User: The target is a carrier domain-containing protein from a Myxococcales bacterium.

Target sequence: MNHTAEHIERLLLKEIADVCPELSASELRVDASLTADLGLDSLCLTSLFSMIKREIGAIELSSWFIRASNSGIDTIASLAEHLACAAQRRAA

Starting binder: NDKEFIEEFAIYIERLAEGFSKKDAEEALEFLKKKGKKSRKFRIFAEAFEIEIDEYEELDPEEFKKELREFYEAILEEIENQ

Backbone model:
């Protein structure tokens, strides 16, 4: 049960590819913005966040999403880092 | 403008804070969606709120009020930083 940012990045990439099959492998970069670059709609975002809650835990995501998406830093890498930090605090 | 948004949205937030109601939550979501039709910033607010509604329904009243306050504060902070 290892929730490193690198492990979480791989989980996010897999789930995004599953819920948005129209995205190519070259588009799924960890520095791509979920909303600005990947263009995830609310259906994809809901599925992604549901997986996060199921696999990692009930971690607060709305504050991160609002801040990161409006600033254009809502990347897979940024989300993974947020989740890794939050998961460590819950496990402690 | 942002001040009018804050004042109007606060009405929905106060209504929800009195006790979670799916009807009140859907009304707040529709308000956000209307604002989001012409603004990416407000569309993001609507998307974030839509994701949270299912979680709010399952929280006990104290946790719901805390989560609702944190959501509203995140929106205010983002508007101030714009």
């Amino acid at each position: 049960m290892n929730h490193t940012a690198e492990h979480i990045e791989r989980l996010l990439l897999k789930e995004i590819a599953d819920v948005c099959p129209e995205l190519s492998a070259s588009e799924l970069r960890v520095d791509a913005s979920l909303t600005a670059d990947l263009g995830l709609d609310s259906l994809c975002l809901t599925s992604l966040f549901s997986m996060i809650k199921r696999e990692i835990g009930a971690i607060e995501l709305s504050s991160w999403f609002i801040r990161a998406s409006n600033s254009g830093i809502d990347t897979i890498a940024s989300l993974a880092e947020h989740l890794a930090c939050a998961a460590q605090r819950r496990a402690a | 403008n942002d001040k009018e948004f804050i004042e109007e949205f606060a009405i929905y937030i106060e209504r929800l804070a009195e006790g979670f109601s799916k009807k009140d939550a859907e009304e707040a979501l529709e308000f956000l969606k209307k604002k989001g039709k012409k603004s990416r910033k407000f569309r993001i607010f609507a998307e974030a709120f839509e994701i949270e509604i299912d979680e709010y329904e399952e929280l006990d009243p104290e946790e719901f009020k805390k989560e609702l306050r944190e959501f509203y504060e995140a929106i205010l902070e983002e508007i101030e930083n714009q």

Model: Every structure and outcome here is a computational prediction about the binding interface, not a measurement.

User: What happens if the binder takes K to L at position 41 and I to E at position 79?

Model: Neither old residue has a known partner, because the starting binder cannot be placed reliably on the target. The variant is a predicted loss, and the start remains the incumbent. Placement stays uncertain, so contacts offer no explanation.

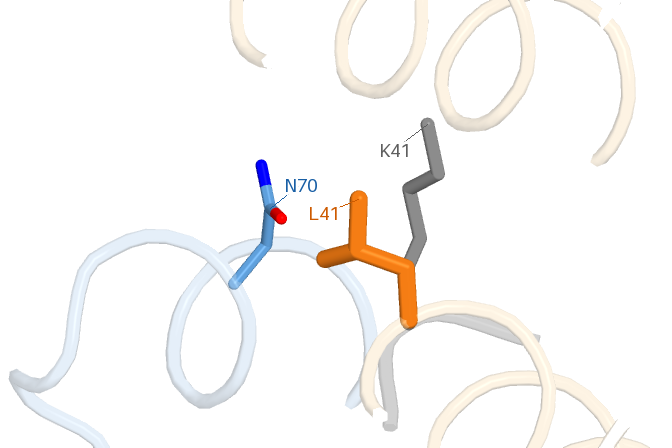
K to L at binder position 41 with target N70, showing the old side chain in gray, the new in orange and the target in blue. These views use one predicted model apiece and draw its polar contacts as dashes; only those that persist from model to model count as bonds in the text.

User: What about I to K at position 44 with A to G at position 48?

Model: Both lie in the binder's third helix, without assignable contacts. The pair is predicted to be damaging, and no dependable pose emerges. Glycine may weaken the helix, and lysine removes a nonpolar surface.

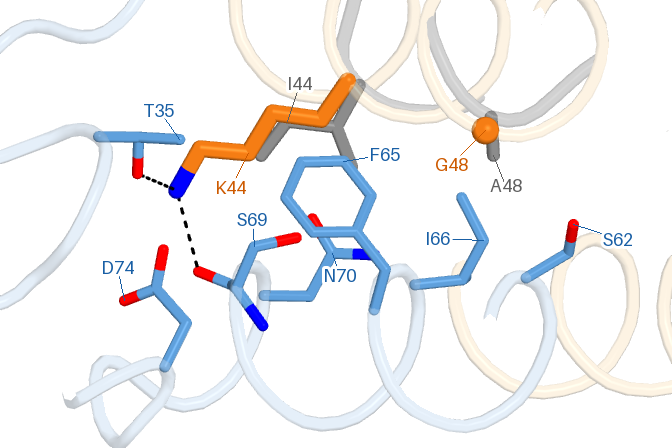
I to K at position 44 and A to G at position 48, with target residues including F65, I66 and S69.

User: And F to Q at position 71 with A to G at position 74?

Model: These fourth-helix residues also lack defined partners. The result is a predicted loss. With the binder still unplaced, the cause is unclear.

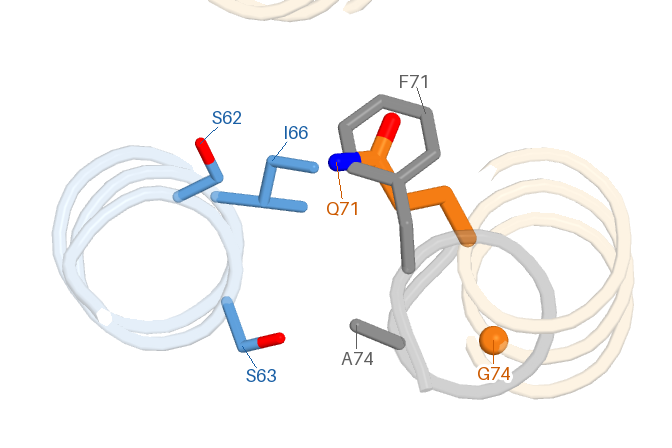
F to Q at position 71 and A to G at position 74, with target S62, S63 and I66.

User: Suppose it is F to V at position 71, with E to I at position 78?

Model: Neither fourth-helix residue has an established contact. The changes are predicted to be neutral, leaving the pose unresolved and the incumbent in place.

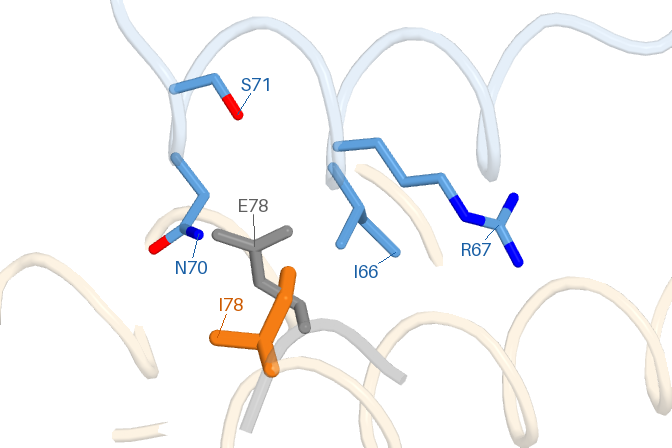
E to I at position 78, with target I66, R67, N70 and S71.

User: How about I to L at position 44 and E to Q at position 78?

Model: The incumbent gives no trustworthy contacts for either. This variant is predicted to be tolerated, without improving enough to be kept. It does settle into a pose, with binder L44 against target S42, L45 and F65, and binder Q78 against target N70.

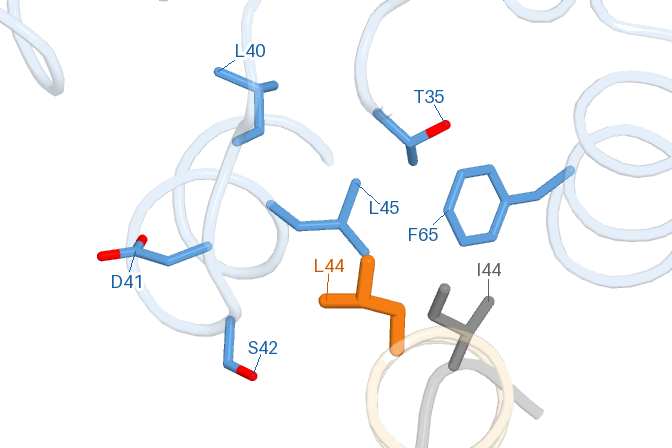
I to L at position 44, with the old binder overlaid on the new pose near target S42, L45 and F65.

User: What of F to I at position 45, E to R at position 47 and E to R at position 52?

Model: All sit in the third helix, their partners undetermined. Together they are predicted to be deleterious. The variant has no reliable placement to show whether the charge reversals or the lost ring matter.

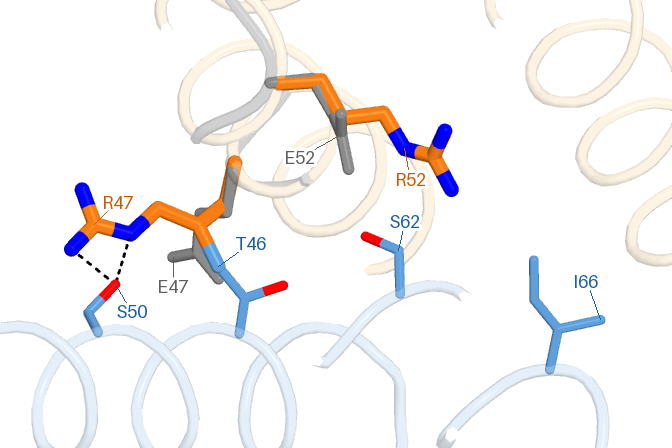
E to R at positions 47 and 52, with the old binder overlaid on the new pose near target T46, S50, S62 and I66.

User: What about E to T at position 47, E to L at position 55 and K to R at position 66?

Model: The two third-helix glutamates and the fourth-helix lysine have no identifiable partners. This is a large predicted gain, and the variant becomes the incumbent. Binder T47 rests on target F65 and binder L55 on target T46 and S50, while binder R66 makes no lasting contact. Removing two charges probably lets the third helix lie against this uncharged surface, though no single change can be credited.

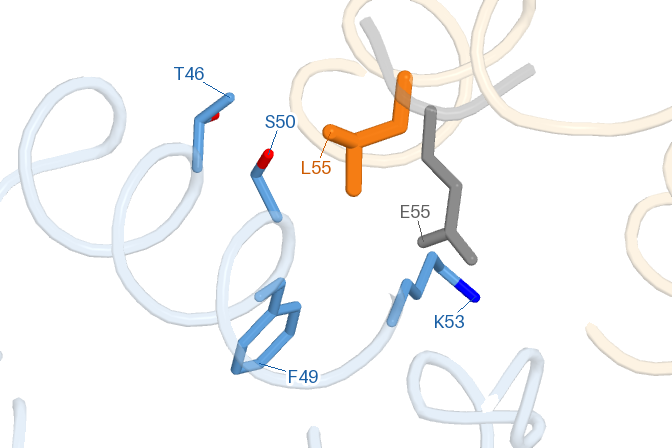
E to L at position 55, with the old binder overlaid on the new pose near target T46, F49, S50 and K53.

User: On that background, what do K to L at position 41 and D to R at position 54 do?

Model: In the binder's third helix, K41 only grazes target N70, and D54 grazes target T46. The pair is predicted to be beneficial, and both are carried forward. Binder L41 sits against target N70, and binder R54 reaches target L43 and T46. Binder R40 also gains hydrogen bonds to target N70, and binder I44 meets target I66. Fuller contact at both ends of the helix plausibly helps.

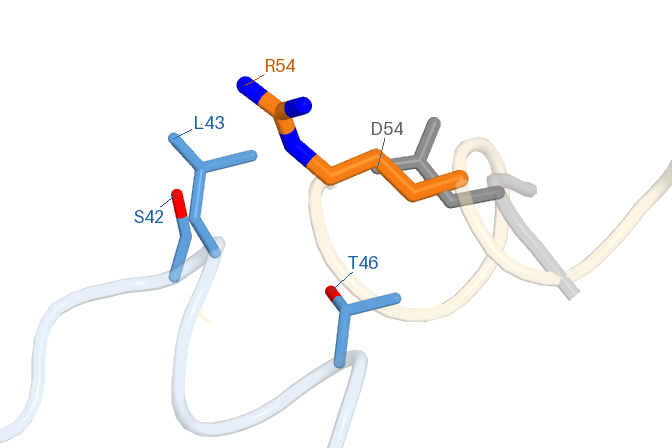
D to R at position 54, with target S42, L43 and T46.

User: What about combining F to V at position 71 with A to G at position 74?

Model: Binder F71 lies against target S62 and I66, and binder A74 against target S63. The combination is predicted to be advantageous and becomes the incumbent. Binder V71 keeps target S62, and binder G74 brushes target I66. Binder E70 gains hydrogen bonds to the backbone of target L61 and S62, although binder R40 loses one to target N70. Smaller side chains may let the fourth helix approach more closely. Neither change helped in its earlier pairing, when the binder had no settled pose.

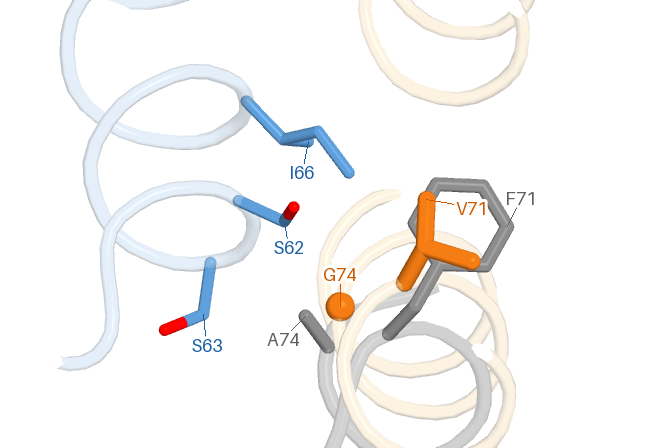
F to V at position 71 and A to G at position 74, with target S62, S63 and I66.

User: And F to V at position 64 with E to A at position 70?

Model: Binder F64 has no consistent target contact. Binder E70 touches target E60 and S62 and hydrogen-bonds to the backbone of L61, S62 and S63 and the side chain of S63, but sits near E60's like charge. A predicted loss follows. Binder A70 only skims target E60 and S63, and binder V71 and E78 lose packing. V64 stays off the interface, but shrinking that residue could disturb the binder's own core.

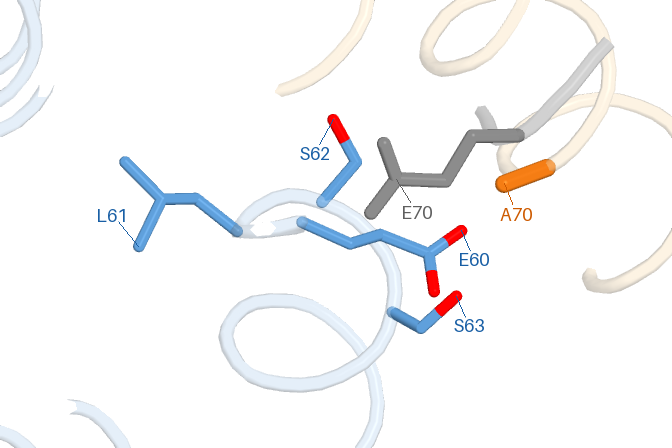
E to A at position 70, with target E60, L61, S62 and S63.

User: What about K to E at position 34 and K to T at position 38?

Model: These lysines, in the second helix and the following loop, do not engage the target. The changes are predicted to be neutral and are not kept. Their replacements make no contact either, which likely explains the indifference.

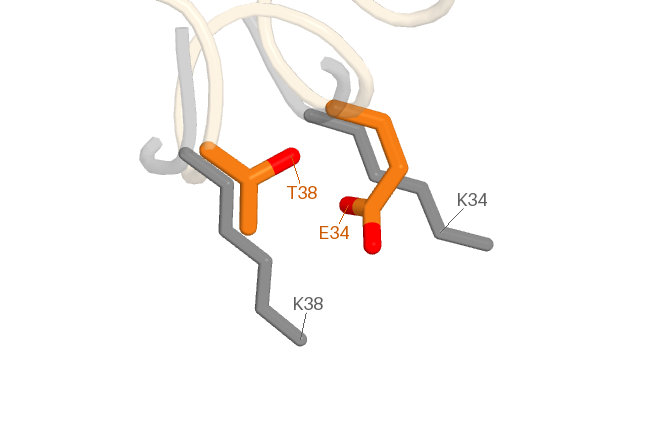
K to E at position 34 and K to T at position 38, with no target residue near enough to draw.

User: How does I to L at position 44 fare with E to V at position 70?

Model: Binder I44 nestles among target F65, I66, S69 and N70, while binder E70 holds its hydrogen bonds to target residues 61 to 63. The variant is predicted to be damaging. Binder L44 misses target I66, and binder V70 touches target E60, S62 and S63 without hydrogen bonding. Binder E78 also loses its hydrogen bond to target N70. Leucine, tolerated in an earlier pairing, may fit this pose less well, but its effect is not isolated.

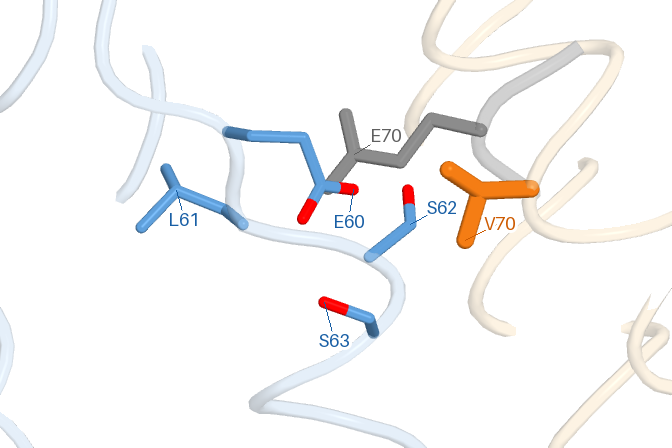
E to V at position 70, with target E60, L61, S62 and S63.

User: What if A to K at position 46 accompanies E to A at position 70?

Model: Binder A46, in the third helix, has no regular target partner, and binder E70 has those hydrogen bonds beside the acidic target E60. This is a predicted gain, giving a new incumbent. Binder K46 stays off the target, binder A70 packs against target E60 and S62, and binder R54 gains hydrogen bonds to target S42. Relief of charge repulsion may contribute, but both earlier variants lacking E70 lost ground, so the accompanying change appears to matter.

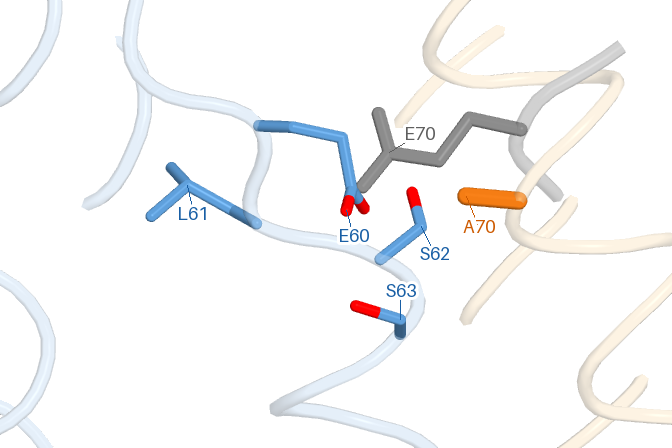
E to A at position 70, with target E60, L61, S62 and S63.

User: What about E to V at position 50 and I to L at position 51?

Model: In the third helix, binder E50 touches and hydrogen-bonds to target S42, and binder I51 covers target L45 and F49. The pair is predicted to be deleterious. Binder L51 keeps both partners, but V50 hardly reaches target S42, and binder R54 loses its bond to that serine's backbone. A weakened polar network is a likely cause.

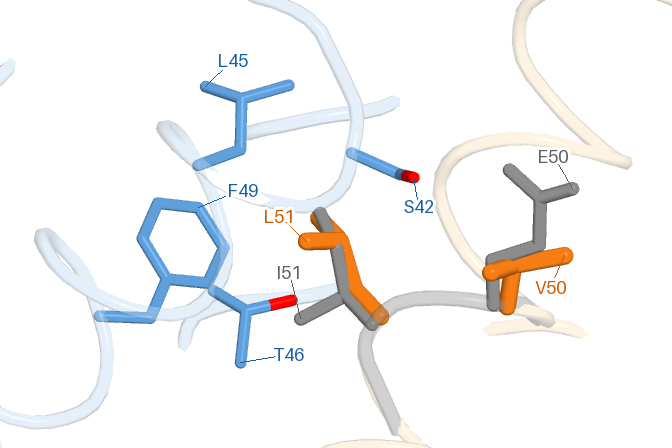
I to L at position 51 and E to V at position 50, with target S42, L45, T46 and F49.

User: And E to F at position 50 with E to A at position 52?

Model: Binder E50 hydrogen-bonds to target S42, and binder E52 to target S62. Replacing them brings a predicted loss. Binder F50 lies on target S42 and L43, binder A52 loses contact, and binder R54 lets go of target S42. Nonpolar packing apparently does not make up for the missing hydrogen bonds.

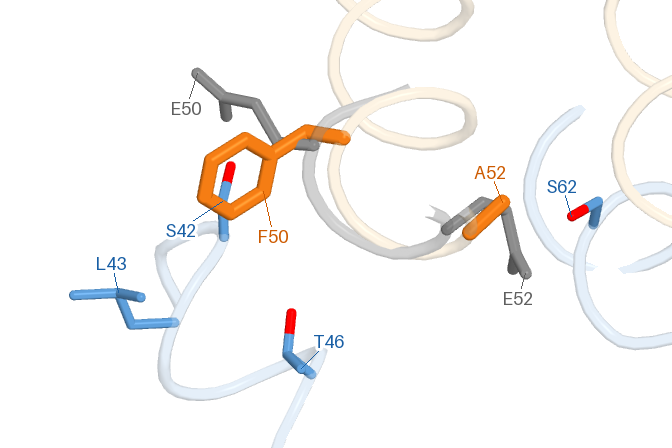
E to F at position 50 and E to A at position 52, with target S42, L43, T46 and S62.

User: What do L to F at position 55 and L to M at position 59 do?

Model: Binder L55 rests on target T46 and S50, and binder L59, in the following loop, on target K53. The variant is predicted to be strongly damaging. Binder F55 adds target F49 and K53, but M59 disengages. Binder E58 loses its hydrogen bond to target S50, and binder A48 leaves target F65. The larger ring may wedge the helix out of position.

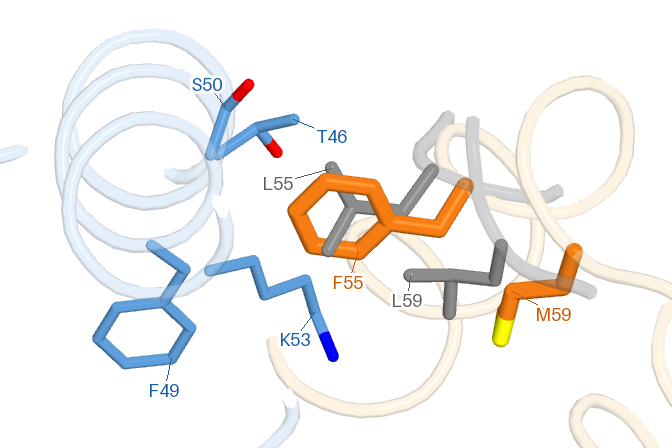
L to F at position 55 and L to M at position 59, with target T46, F49, S50 and K53.

User: What about R to V at position 54 with L to A at position 55?

Model: Binder R54 hydrogen-bonds to target S42 and also lies along L43 and T46, while binder L55 covers target T46 and S50. The outcome is a large predicted loss. Binder V54 retains only target T46, A55 loses contact, and binder L59 and E63 no longer pack against target K53. The shorter side chains probably cannot anchor this end of the helix.

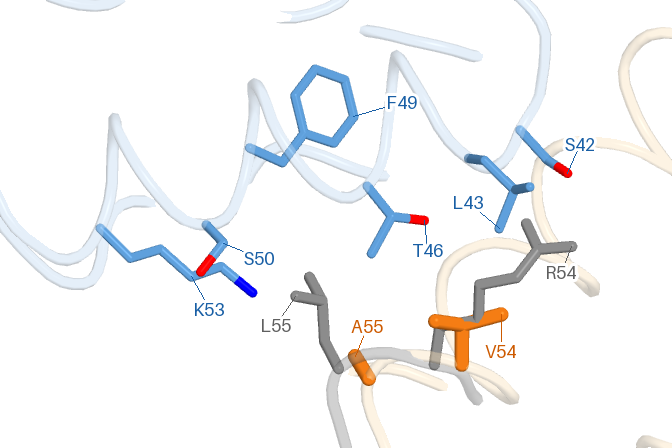
R to V at position 54 and L to A at position 55, with target residues including S42, L43, T46 and S50.

User: Which design comes out best?

Model: The incumbent, a large predicted gain over the start with a confidently modelled interface, carries L41, K46, T47, R54, L55, R66, A70, V71 and G74.

Final binder: NDKEFIEEFAIYIERLAEGFSKKDAEEALEFLKKKGKKSRLFRIFKTAFEIEIRLYEELDPEEFKRELRAVYEGILEEIENQ

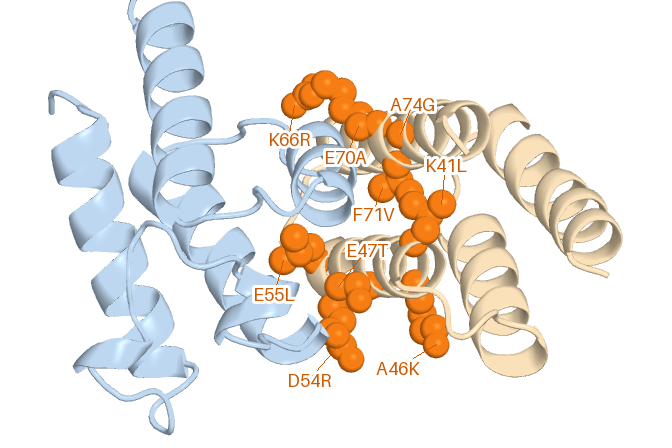
The whole final complex, with the target pale blue, the binder pale orange and side chains differing from the start as orange spheres.

User: So what does this target want from a binder?

Model: The predictions favor a helix with a largely nonpolar face. Binder I44, T47 and A48 gather around target F65, with I44 and A48 also reaching I66. Binder I51 covers target L45 and F49, and binder L41 meets target N70. At binder position 55, medium-sized leucine is favored over target T46 and S50.

Around that face, they favor long polar side chains. Binder E50 and R54 hydrogen-bond to target S42, binder E52 to target S62, binder E58 to target S50, and binder R40 to the backbone of target S69. From the fourth helix, binder E63 and E67 form salt bridges with target K53, which binder L59 also touches, and binder E78 bonds to target N70. Small residues suit binder positions 70, 71 and 74, though only in some combinations.

The predictions argue against glutamate at both 47 and 55, nonpolar replacements at 50, shortening 54 and 55 together, and enlarging 55 while altering 59. Because every variant combines changes, these preferences are firmer for the combinations than for any single residue.